The target was an acylphosphatase from Pseudomonadota, a small enzyme that hydrolyzes acyl phosphates, and the binder was a nanobody.

Target sequence: MSRVTLHLVIHGRVQGVFFRESMRQQAVQLNIHGWTQNRDDGTVEAVIQGSAESVSKLLEWAQHGPPLAKVTRIDQDAASGDWLTFEIRPSSA

Starting nanobody: EVQLVESGGGVVQPGGSLRLSCAASGFTIRDYDLYWYRQAAGIERELIASITVNGGRVYVDSVKGRFTISRDNSENTMYLQMNSLRAEDTGLYYCTAEGDTAEPEAPDDGDYWGQGTLVTVSS

Predicted complex (target, then binder):
Amino acid sequence: MSRVTLHLVIHGRVQGVFFRESMRQQAVQLNIHGWTQNRDDGTVEAVIQGSAESVSKLLEWAQHGPPLAKVTRIDQDAASGDWLTFEIRPSSA
Amino acid sequence: EVQLVESGGGVVQPGGSLRLSCAASGFTIRDYDLYWYRQAAGIERELIASITVNGGRVYVDSVKGRFTISRDNSENTMYLQMNSLRAEDTGLYYCTAEGDTAEPEAPDDGDYWGQGTLVTVSS
Repeated sequence: MSRVTLHLVIHGRVQGVFFRESMRQQAVQLNIHGWTQNRDDGTVEAVIQGSAESVSKLLEWAQHGPPLAKVTRIDQDAASGDWLTFEIRPSSA
Repeated sequence: EVQLVESGGGVVQPGGSLRLSCAASGFTIRDYDLYWYRQAAGIERELIASITVNGGRVYVDSVKGRFTISRDNSENTMYLQMNSLRAEDTGLYYCTAEGDTAEPEAPDDGDYWGQGTLVTVSS
């Protein structure tokens, strides 16, 4: 019942390290919906929606990312919307 | 219809060179970050090199200075030039793209992997 939606901006060495696809794999396992994309400023942006427990687990994973990632900061805010899948969006400006 | 096909693997002596190709069809590689992975027997697949849409490249330390990733958008193909090969480079090499290429055959586990090409470095 308690569905949580967060918007994330992930800083660090996070592009070119398979972050977005790794996040999608985590999201599928946790039944989390939303999206992720690379931004032109070098960050990874995402929206994650699911149970409070699942969102918390995905956030914990995101603090470290895949093996070559070096996450330095995650900005997070509450968000809204409805997503039925987890998608990787084209890179944005 | 989305497809990635690795080629160029083979048997080579230590110190030798190979050039791997990753030919894409069903989508245009220009818009995607592209990756080479390697899987040695008995271990998990590891990321070894990437090239982003904007031309940024990342390499794992064990291949820096020996391997070079590149892309040719006009041929819709990515390459991995492998020089100074070592026995530890033996493995199955895969290419993949990062992004939603979910035309037909959207990956269930979130992966778009080619069939792989085998590289054997033997003395």

The site comprised the target's loop from Arg13 to Phe18, the following helix bearing Arg20 and Arg24, nearby Asn38 and Leu68, and the C-terminal tail. Numbering ran sequentially along each chain, not by an antibody scheme. Nothing was measured: all structures and effects on binding were computed.

The first mutant combined V58I, D100N and A102P. In the starting nanobody, Val58 of CDR2 lay against target Gly16; in CDR3, Asp100 sat near the like-charged target Glu87, and Ala102 had no steady partner. Predicted affinity was higher, and the mutant became the parent, the design on which further changes were made. In a shifted pose, Ile58 still met Gly16, Asn100 rested on target Pro90, Pro102 grazed Glu87, and binder Thr101 gained hydrogen bonds to the backbone of target Ile88. Relief of charge repulsion plausibly helped, although no change was isolated.

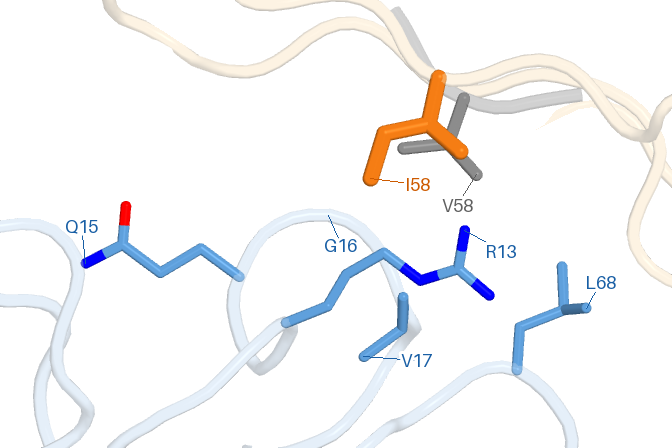
V58I near target Arg13, Gly16 and Val17, with the old side chain gray, the new one orange and target residues blue. Each close-up shows one of several predicted models, with close polar atoms joined by dashes; the description keeps to bonds found in a majority of the models.

G99I, A106D and D111V came next, all in CDR3. Gly99 had brushed target Ile88 and Asp111 target Gln25, while Ala106 made no lasting contact. The calculation strongly disfavored this mutant. It found no reliable binding pose, leaving the three effects unresolved.

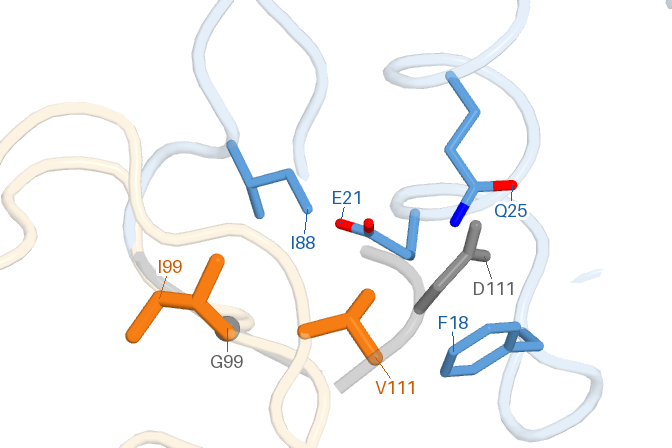
D111V and G99I laid onto the parent's pose, with target Phe18, Glu21, Gln25 and Ile88.

G99I was then made alone, replacing the glycine that skimmed target Ile88. Predicted affinity was far lower. This change sufficed to leave the pose uncertain, perhaps because the loop needed glycine's flexibility or had no room for a branched side chain.

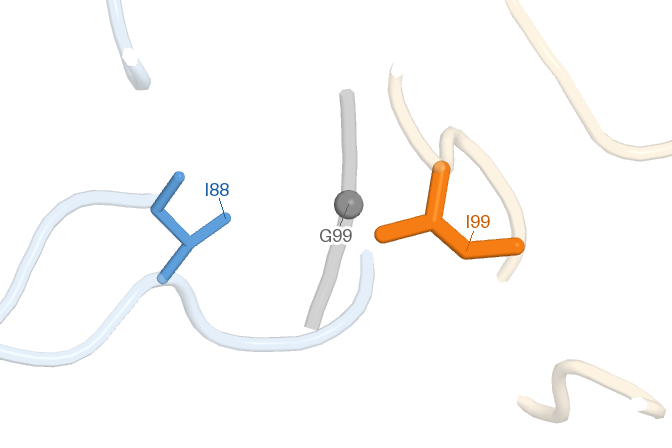
G99I beside target Ile88.

Another mutant carried I58Q, T101S and D109R. Ile58 had covered target Gly16, Thr101 had hydrogen-bonded to Ile88, and Asp109 had lain at the edge of target Arg24. The set was disfavored relative to the parent. Gln58 reached target Arg13 and bonded to the Gln15 backbone, and binder Glu98 gained a bond to the target Phe19 backbone, but neither Ser101 nor Arg109 held a steady contact. The new bonds apparently failed to offset the losses.

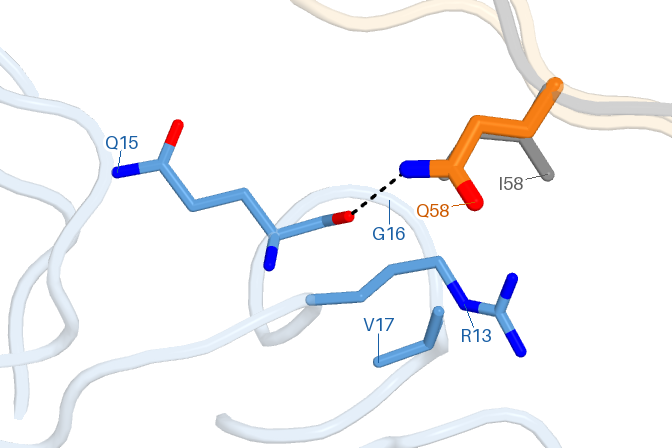
I58Q with target Arg13, Gln15, Gly16 and Val17.

Y35Q replaced a CDR1 tyrosine that lay across target Gly16, Val17 and Phe18 and hydrogen-bonded to the Phe18 backbone. Predicted affinity fell sharply, and no dependable complex emerged. Glutamine could still offer a hydrogen bond, but probably could not match the ring's reach and broad surface.

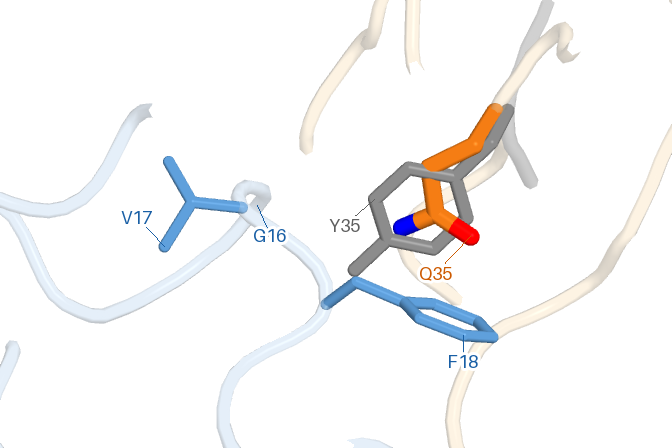
Y35Q against target Gly16, Val17 and Phe18.

D33Q, S50N and N100R were made together. Binder Asp33 had formed a salt bridge with Arg20 and a hydrogen bond with Asn38, binder Ser50 had bonded to the Gly16 backbone, and Asn100 had leaned on target Pro90. This mutant was heavily disfavored and could not be placed with confidence. A lost charge pair and crowding by larger side chains were both possible causes.

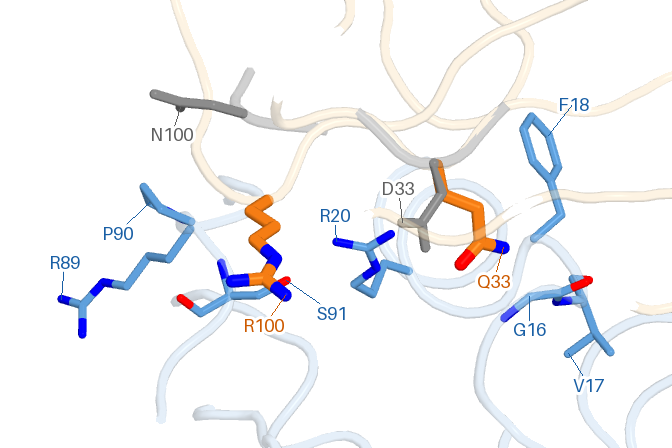
N100R and D33Q laid onto the parent's pose, with target Phe18, Arg20, Arg89 and Pro90.

D31Y altered a CDR1 aspartate that had no steady contact with the target. The calculation favored it, and it became the new parent. Tyr31 and binder Val53 both settled against Ala93, the target's terminal residue. Binder Glu98 gained a hydrogen bond to the Phe19 backbone, and Asn100 took over from Thr101 in bonding to the target Ile88 backbone. The aromatic ring seemingly gave the tail a surface to rest on.

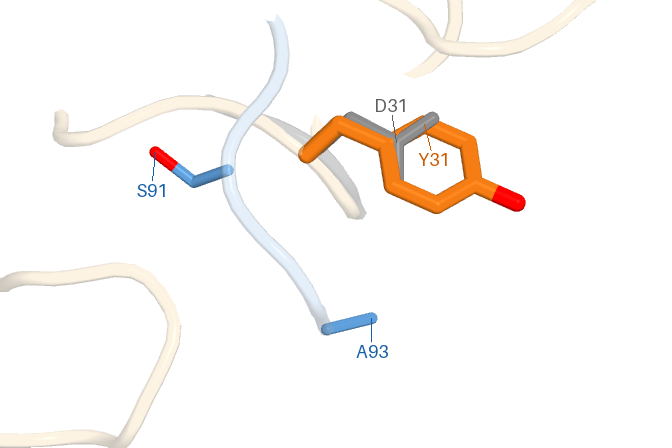
D31Y near target Ser91 and Ala93.

Y35F removed only the hydroxyl through which Tyr35 bonded to the target Phe18 backbone. Predicted affinity was lower than the new parent's. Phe35 kept the packing against Gly16, Val17 and Phe18, but the bond was gone, and binder Tyr31 and Val53 left Ala93, although binder Asp111 gained a salt bridge to Arg24. Together with the larger penalty for glutamine, this suggested that ring and hydroxyl both contributed.

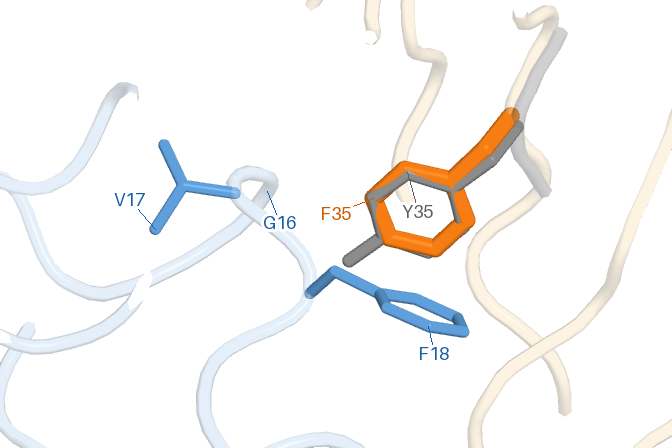
Y35F against target Gly16, Val17 and Phe18.

N100D, P107V and D109G followed. In the parent, Asn100 engaged target Ile88 and Pro90, Pro107 had no regular partner, and Asp109 now formed a salt bridge with target Arg24. The result was a much lower predicted affinity. Asp100 touched Ile88 but again faced the negative Glu87, and Gly109 made no steady contact. Binder Tyr31, Pro102 and Trp113 also lost their respective contacts with Ala93, Pro90 and Phe18. Restored repulsion and a deleted salt bridge offered a likely joint explanation.

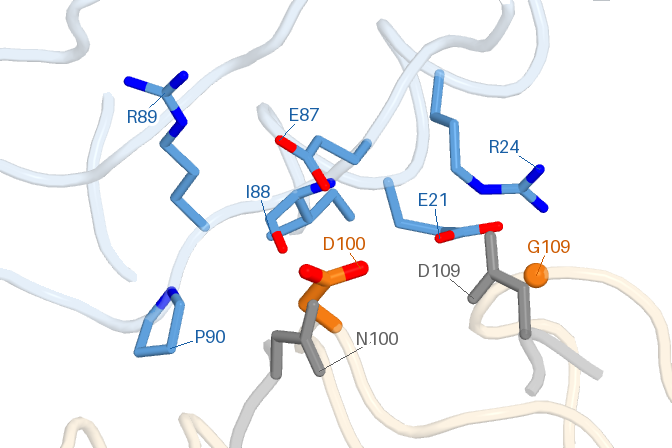
N100D and D109G with target Arg24, Glu87, Ile88 and Pro90.

T96P changed a threonine at the base of CDR3 that pressed against target Phe18. It was strongly disfavored, with no credible pose. Proline, which lacks a backbone NH, may have distorted the strand supporting the loop.

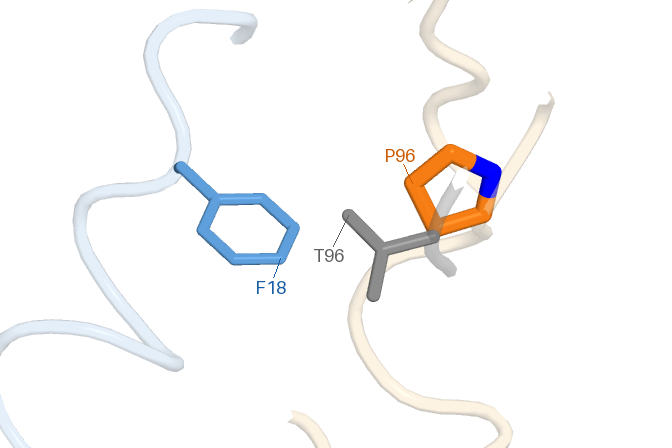
T96P beside target Phe18.

G99I was revisited in the Tyr31 parent, where Gly99 lightly touched target Arg20 and Ile88. Once more predicted affinity was far lower and the pose undetermined. The apparent need for glycine had survived the rearranged contacts with the tail.

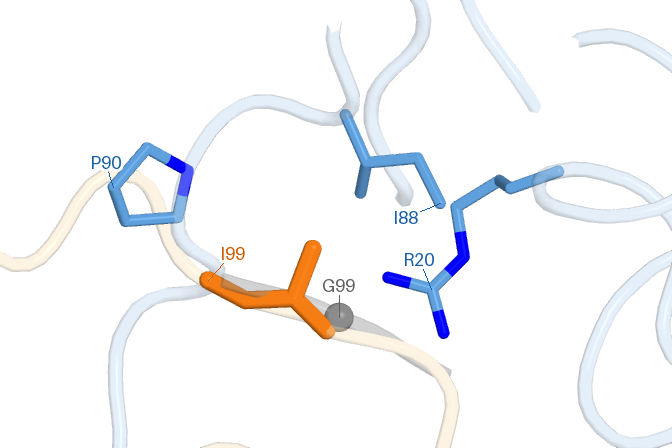
G99I laid onto the parent's pose, with target Arg20, Ile88 and Pro90.

The next mutant joined R30W, S50T and N100F. Arg30 had just reached target Ala93, Ser50 had bonded to target Gly16, and Asn100 had held target Ile88 and Pro90. The calculation greatly preferred the parent and gave the mutant no trustworthy pose. Phenylalanine lacked asparagine's hydrogen-bonding amide and threonine added a branch near Gly16, but the cause could not be assigned.

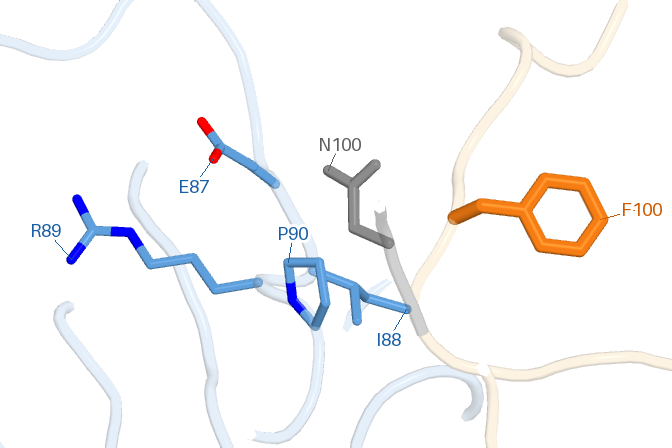
N100F with target Glu87, Ile88, Arg89 and Pro90.

S50V, on its own, exchanged the CDR2 serine bonded to the target Gly16 backbone. Predicted affinity dropped steeply, and no well-defined complex was found. A small hydroxyl-bearing residue seemed necessary here, consistent with the mixed mutants containing asparagine or threonine.

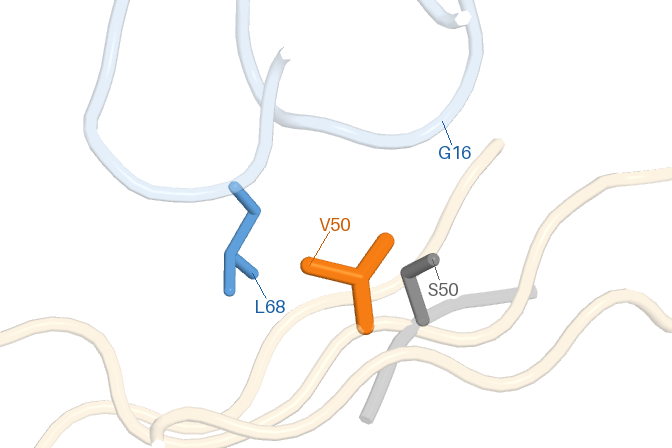
S50V near target Gly16 and Leu68.

I58N, G99I and D109N were then combined. Ile58 had rested on target Arg13 and Gly16, Gly99 had grazed target Arg20 and Ile88, and Asp109 had paired with target Arg24. This mutant was disfavored by a wide margin. It adopted a different pose, with the Ile99 backbone bonded to Arg20 and both new asparagines lacking steady contacts. Given its effect alone, G99I could have accounted for the decline.

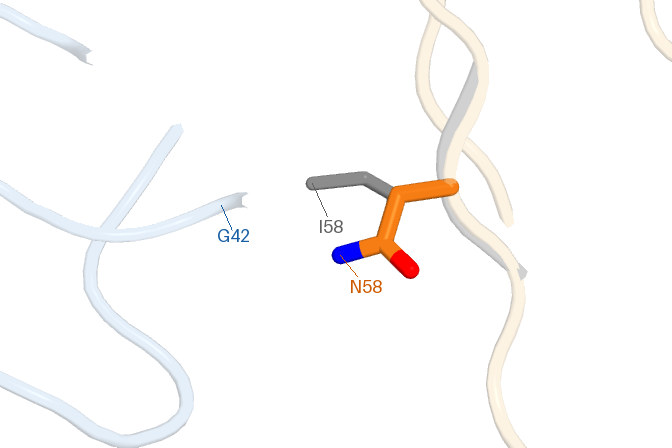
I58N with target Gly42, the parent laid onto the mutant's pose.

T101S, D109E and D111V altered CDR3, where Thr101 had only skirted target Pro90, Asp109 had bridged to target Arg24, and Asp111 had no persistent partner. Predicted affinity was much lower, and the binder had no assured placement. The contacts did not readily explain so large a loss, since glutamate preserved the charge at 109.

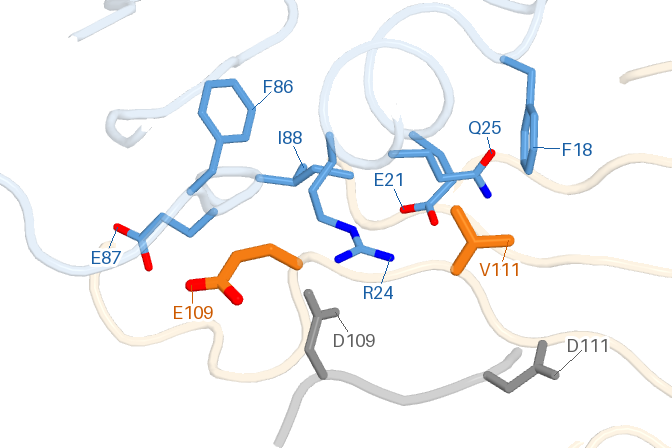
D111V and D109E laid onto the parent's pose, with target Glu21, Arg24, Gln25 and Ile88.

A further mutant carried R30Y, V53K and E98M. Arg30 had brushed target Ala93 and Val53 had sat against it. Binder Glu98 had nestled against Phe18, Arg20 and Glu21, hydrogen-bonding to the backbones of Phe19, Arg20 and Glu21 and forming a salt bridge with Arg20. The combination was severely disfavored and yielded no reliable pose. A carboxylate suited the exposed NH groups at the start of the target helix as methionine could not, making E98M a likely, though unisolated, cause.

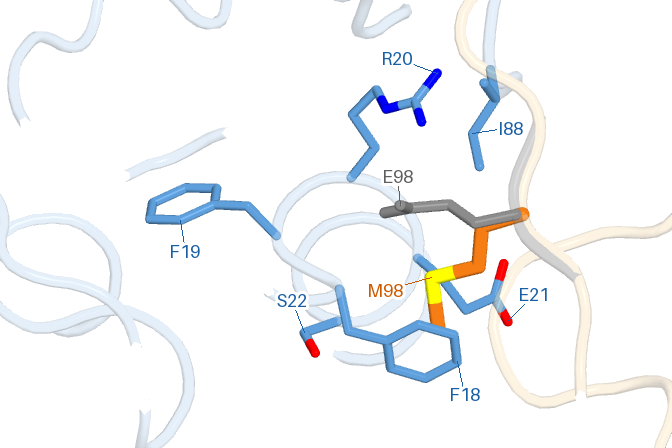
E98M laid onto the parent's pose, with target Phe18, Phe19, Arg20 and Glu21.

The best design overall carried D31Y, V58I, D100N and A102P. Its predicted affinity was far higher than that of the starting nanobody, and its interface was modelled with moderate confidence.

Final nanobody: EVQLVESGGGVVQPGGSLRLSCAASGFTIRYYDLYWYRQAAGIERELIASITVNGGRIYVDSVKGRFTISRDNSENTMYLQMNSLRAEDTGLYYCTAEGNTPEPEAPDDGDYWGQGTLVTVSS

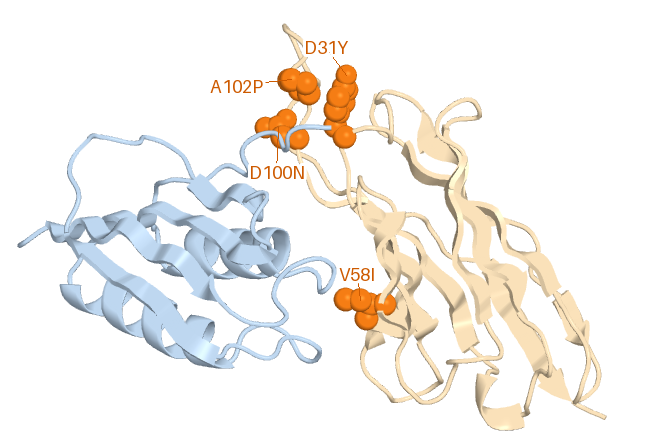
The final complex, with the target pale blue, the binder pale orange and side chains differing from the start as orange spheres.

The predictions favored a binder that met this target's exposed backbone with well-fitted polar groups. At the target's Gly16–Phe18 loop, single changes supported both the ring and hydroxyl of Tyr35 and the small hydroxyl of Ser50. Binder Leu47, Ile58, Val60, Thr96 and Trp113 supplied packing around that loop and target Leu68. Along the helix, the favored design kept acids, Asp33 and Glu98 for target Arg20 and Asp109 for target Arg24, although these were varied only in combinations. At the tail, the calculation preferred aromatic Tyr31 against target Ala93 and, within a set of changes, neutral Asn100 and compact Pro102 beside target Pro90. It disfavored isoleucine in place of Gly99, proline at 96, larger residues at 50, and combinations that removed the salt bridges or set a negative charge beside target Glu87.